Interviewer: The target is the crossover junction endodeoxyribonuclease RusA: MAKIDIVIPYPPSVNTYWRAVKGRVIISKRGREYRGAVDYAIRELDISGLPLLKRLRVVIKATMPDRRRRDIDNINKAALDALGYAGIFGDDEQIDDLRIIRGDVLSPGCLDIEITEIE

The starting minibinder is: FLFILLYNLVKRGDQEKASKFLKEIVLEEKGKEISSKEANELYLLAEKAFNSSSSVASFIRKIQKIVEPV

Structure prediction before any mutation:
Amino acid sequence: MAKIDIVIPYPPSVNTYWRAVKGRVIISKRGREYRGAVDYAIRELDISGLPLLKRLRVVIKATMPDRRRRDIDNINKAALDALGYAGIFGDDEQIDDLRIIRGDVLSPGCLDIEITEIE
Amino acid sequence: FLFILLYNLVKRGDQEKASKFLKEIVLEEKGKEISSKEANELYLLAEKAFNSSSSVASFIRKIQKIVEPV
């Protein structure tokens, strides 16, 4: 049973990660920068056996950047996009179990992500 | 950002890469270049900090204290 534990940066808000152009949704500059940071962090870990192709359980423990009220469900789309782009999994449709847990506050924040293959 | 990378590497037990990032952290924080021996000694402290921490935030706070000189 494969298991990946990785900490990545706290994402920009979903409202700034994507932008609409002529009826299409494309990744913004801030979204591209976030993807790059996540990809770099993953490359430094030399993880073998990627991408994961089975059904997945994903647990995200968020260190919040500040004490402001924030919807924790807003972070999942950016984080999953960046993980998929970095080659952790083939398609976020593979995710059958997603849990997001609000944790400590420490600027600038981060996400502690556990990905487990489930049969 | 360097602290996040350090956490990932210490969690995986990659002493070589973690020591490399500790050198960079000390250089950024104090403007001081440390030897490989000094970096490996800091790695042992970082490993101890990881083992005593239940969260990434707890780890980073402990590492920040370790990289500040006494």

Designer: Every structure here is modeled, and every outcome is a prediction from scoring that model's interface, not a measurement.

Interviewer: What does K11R, in the binder's first helix, do?

Designer: It ranks higher and becomes the best design so far. Lysine lies against the target's D5 and forms a salt bridge with it. Arginine still touches D5 but pairs with target D112, a strand aspartate that its longer reach may suit.

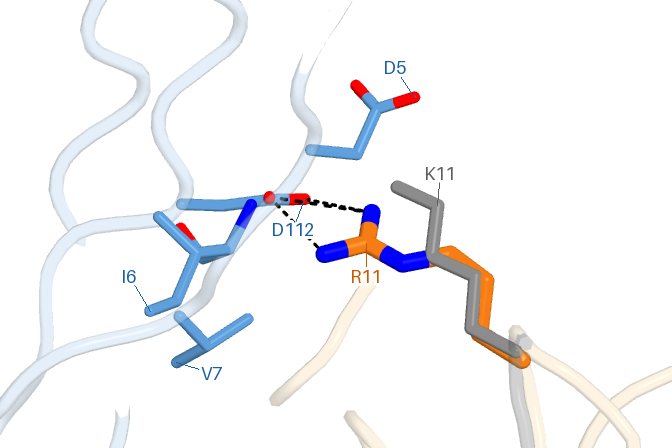
K11R, with the old side chain gray, the new one orange, and target residues D5, I6, V7 and D112 blue. These views use one predicted model apiece and draw its polar contacts as dashes; a bond that most other predictions lack is treated as absent in the text.

Interviewer: With R11 in place, what about N8M in the same helix?

Designer: Predicted affinity falls sharply. N8 sits against the target's I6, V7 and L45 and hydrogen-bonds to the V7 backbone. Methionine lacks the amide for that bond, which may be why no reliable binding pose emerges.

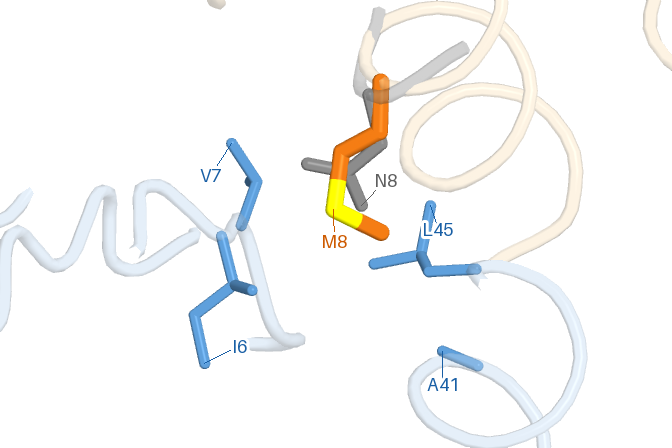
N8M beside target residues I6, V7, A41 and L45.

Interviewer: And a branched side chain there, N8I?

Designer: It also ranks far lower, and the binder's placement is uncertain. Isoleucine is hydrophobic like the nearby target side chains, but that apparently cannot replace the hydrogen bond.

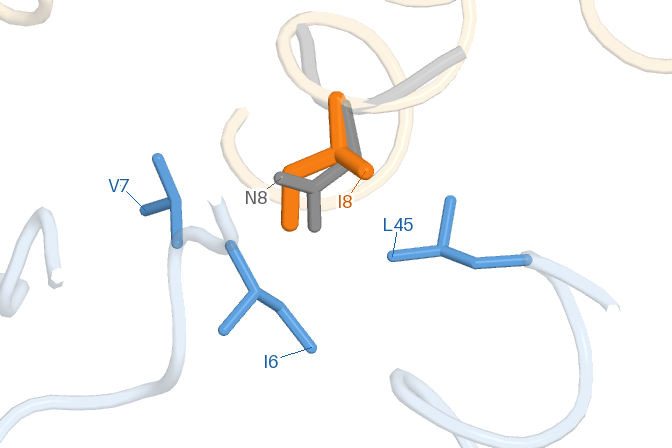
N8I laid onto the earlier design's pose, with target I6, V7 and L45.

Interviewer: How does V56A, in the binder's fourth helix, fare?

Designer: It is inferior by the score, so valine stays. Valine touches the target's V7, C110 and D112, whereas alanine reaches only V7. Binder R61 gains contacts with target D104 and L106, but these seemingly do not make up for the lost packing.

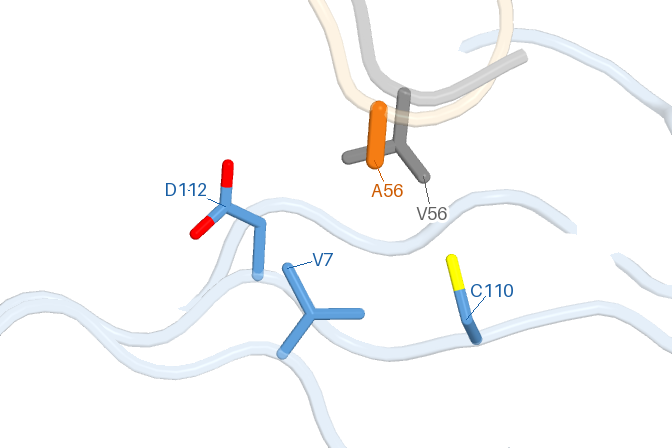
V56A with target residues V7, C110 and D112.

Interviewer: What happens with Y7A, back in the first helix?

Designer: The ranking is about the same, and Y7 is kept. Tyrosine rests on target V7, which alanine only grazes. Elsewhere, binder R11 and R61 gain salt bridges while N8, S55 and A57 lose contacts, so the changes may offset each other.

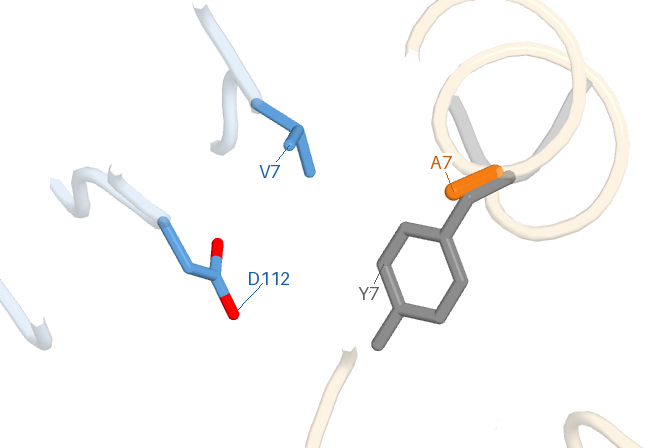
Y7A near target V7 and D112.

Interviewer: And R12M, further along that helix?

Designer: Predicted affinity holds about level, so R12 remains. Methionine keeps arginine's packing against target L45 but loses its hydrogen bond to that residue's backbone. The bond appears to add little here.

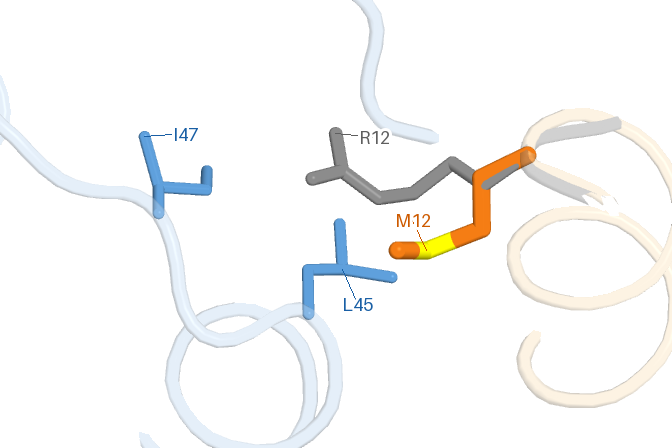
R12M alongside target L45 and I47.

Interviewer: What does a polar ring at binder position 8, N8H, give?

Designer: A far lower rank, with no dependable pose. Histidine can form hydrogen bonds, but its ring probably cannot meet the target's V7 backbone as asparagine's compact amide does.

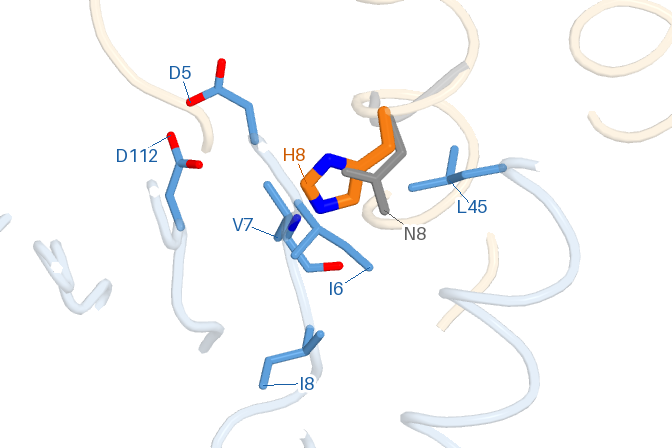
N8H overlaid on the earlier design's pose, among target D5, I6, V7, I8, L45 and D112.

Interviewer: How about N8L?

Designer: Predicted affinity falls steeply, and again the binder cannot be placed with confidence. Leucine is close to asparagine in shape but has no polar group, which points to the bond with target V7 as the likely requirement. N8 stays.

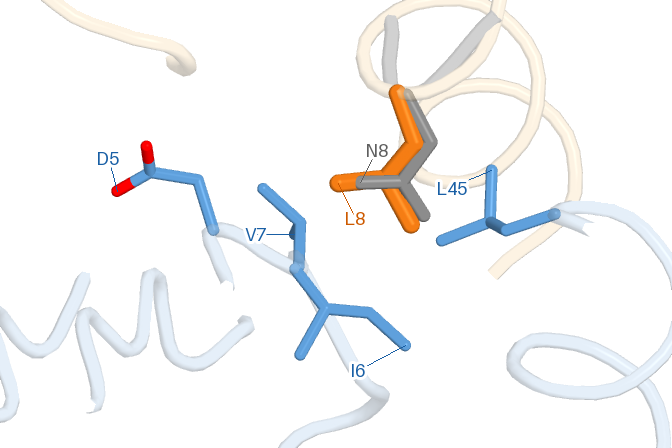
N8L superimposed on the earlier design's pose, with target D5, I6, V7 and L45.

Interviewer: What comes of S55D, in the loop before the binder's fourth helix?

Designer: The score hardly moves, and serine is retained. Serine hydrogen-bonds to target D104, while aspartate makes no lasting contact. Binder A57 also loses touch with D104, but binder R61 gains a salt bridge to it, perhaps compensating.

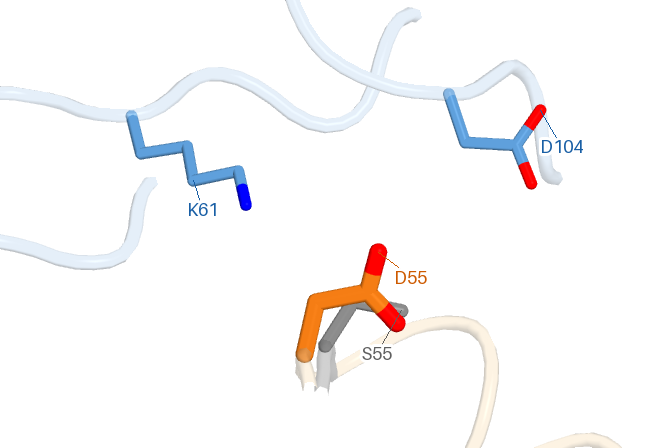
S55D with the target's K61 and D104.

Interviewer: Returning to the first helix, what does R11N do?

Designer: It ranks lower, so arginine stays. The shorter, neutral asparagine loses the salt bridge to target D112 and only brushes D5, while binder N8 loses contact with target I6. Reach and positive charge both seem useful beside these aspartates.

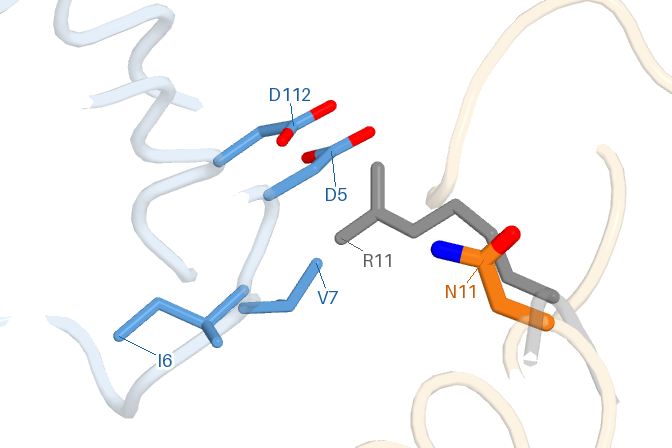
R11N facing target D5, I6, V7 and D112.

Interviewer: And K17N, in the binder's second helix?

Designer: It roughly ties with the best design so far and is not adopted. Lysine hydrogen-bonds to the target's E44 backbone and forms a salt bridge with D46, whereas asparagine holds neither. Competition from water may make these polar contacts worth little.

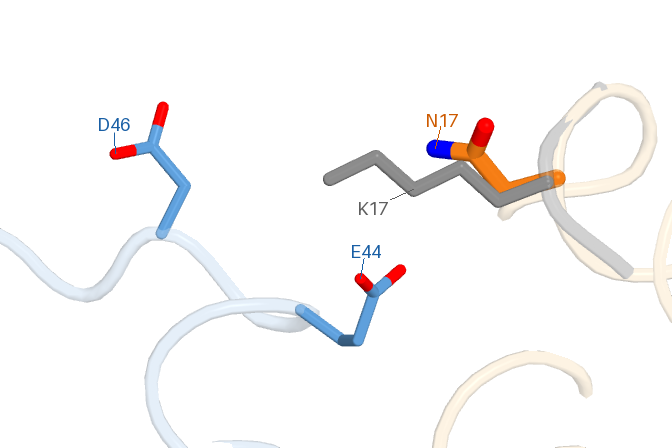
K17N near target E44 and D46.

Interviewer: How does L9Q, in the first helix, turn out?

Designer: Predicted affinity rises, and L9Q joins K11R in the best design so far. Leucine's packing against target L45 gives way to a hydrogen bond from glutamine to the target's E44 backbone. Binder K17 and K20 gain salt bridges to E44, though N8 loses contact with L45. This polar network plausibly suits the end of the target helix, where backbone carbonyls tend to be available.

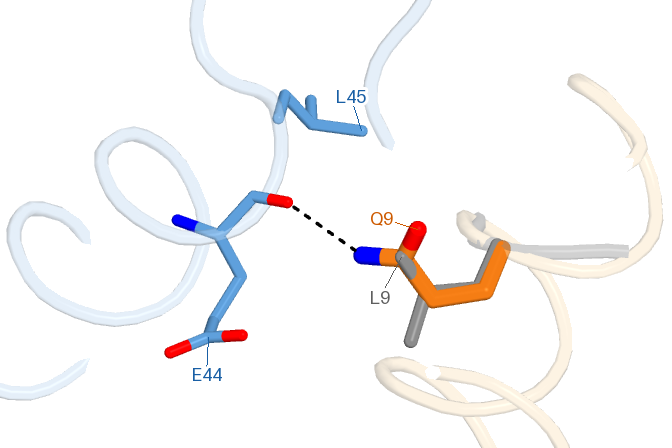
L9Q beside target E44 and L45.

Interviewer: On that background, what about R11W?

Designer: It is far inferior by the score and is dropped. Tryptophan still lies against target D5, but the salt bridge to D112 is gone. A bulky, uncharged ring is probably a poor match for this acidic patch.

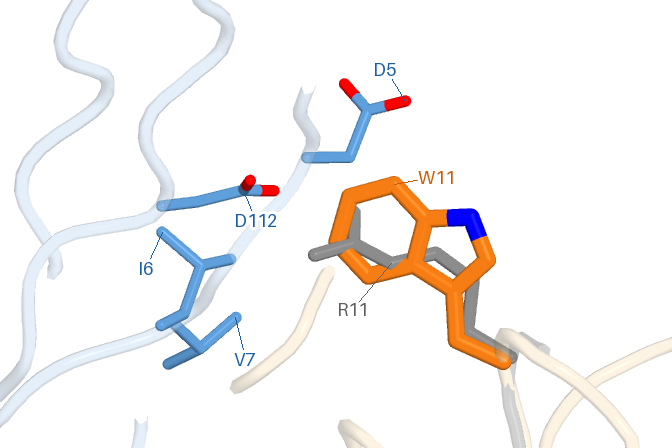
R11W with target D5, I6, V7 and D112.

Interviewer: What does the charge reversal K37E do in the binder's third helix?

Designer: It leaves the rank essentially unchanged and is not carried forward. Neither side chain makes a persistent contact with the target.

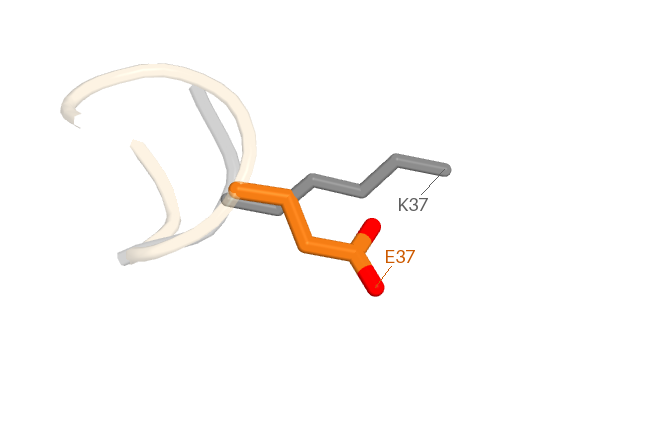
K37E, with no target residue close enough to be drawn.

Interviewer: And F1Y, in the loop at the binder's N-terminus?

Designer: That variant ranks lower. Phenylalanine touches the target's P9, A37 and Y40. Tyrosine keeps the first two and adds a hydrogen bond to the A37 backbone, but loses Y40. Accommodating the hydroxyl may shift the ring unfavorably.

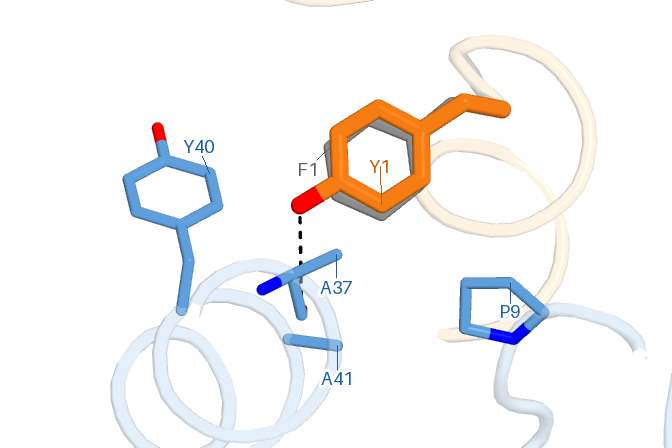
F1Y among target P9, A37, Y40 and A41.

Interviewer: What about F1S at the same position?

Designer: Predicted affinity rises greatly, and F1S enters the best design so far. Serine gives up phenylalanine's contacts with target P9, A37 and Y40 and makes no stable ones, so the contacts do not explain the gain. Possibly either aromatic ring hinders how the rest of the binder settles.

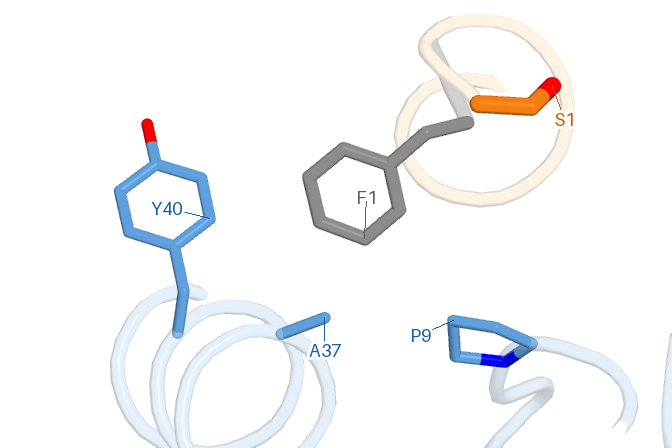
F1S near target P9, A37 and Y40.

Interviewer: With S1 included, how does Y7E in the first helix fare?

Designer: It ranks far lower and yields no trustworthy pose, so Y7 stays against target V7. Since alanine is tolerated in an earlier variant, losing the ring is unlikely to be the whole cause. A negative charge near the hydrophobic V7 and acidic D112 of the target is a likelier one.

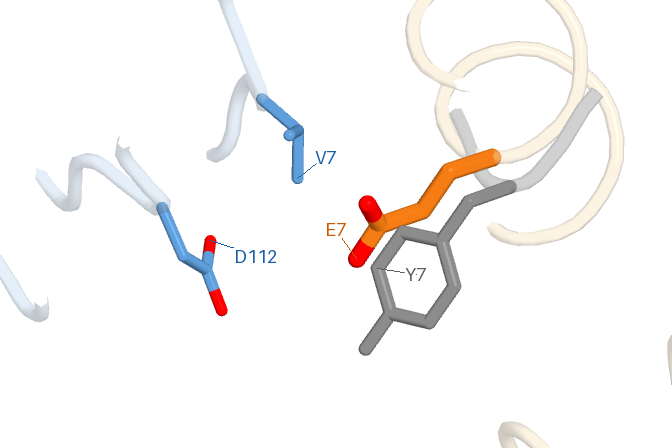
Y7E laid onto the earlier design's pose, with target V7 and D112.

Interviewer: Which design is best overall?

Designer: F1S+L9Q+K11R, which ranks far higher than the start and has a confidently predicted interface. Its sequence is: SLFILLYNQVRRGDQEKASKFLKEIVLEEKGKEISSKEANELYLLAEKAFNSSSSVASFIRKIQKIVEPV

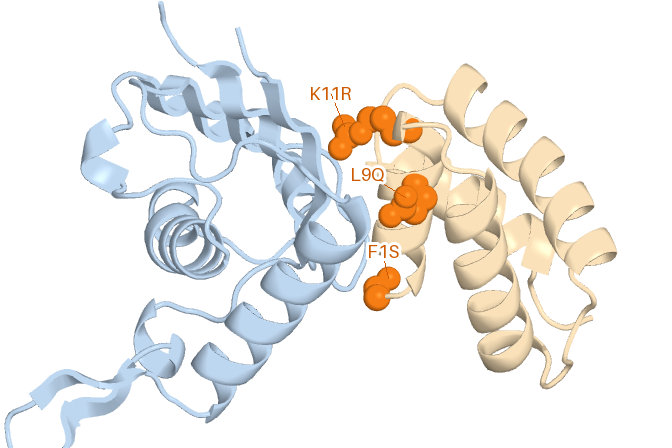
The whole final complex, with the target pale blue, the binder pale orange, and the side chains changed by F1S+L9Q+K11R as orange spheres.

Interviewer: What does this target want from a binder?

Designer: The predictions favor hydrophobic packing combined with well-placed hydrogen bonds to the target's backbone. Binder I4, Y7 and V56 gather around target V7, and valine does better than alanine at 56. Binder L5 and F21 meet target Y40, while A57, I60 and R61 cover target L106, though no variant tests those positions.

Asparagine is strongly preferred at binder position 8, where it bonds to the target's V7 backbone. Position 9 favors glutamine, which reaches the target's E44 backbone, and position 11 favors a long, positive side chain, especially arginine, beside target D5 and D112. At position 1, a small serine is preferred to an aromatic ring. Binder positions 12, 17, 37 and 55 each tolerate the one substitution tried.

For predicted affinity, the things to avoid are replacing N8, removing the charge at 11, shrinking V56, and putting glutamate at 7 or tyrosine at 1.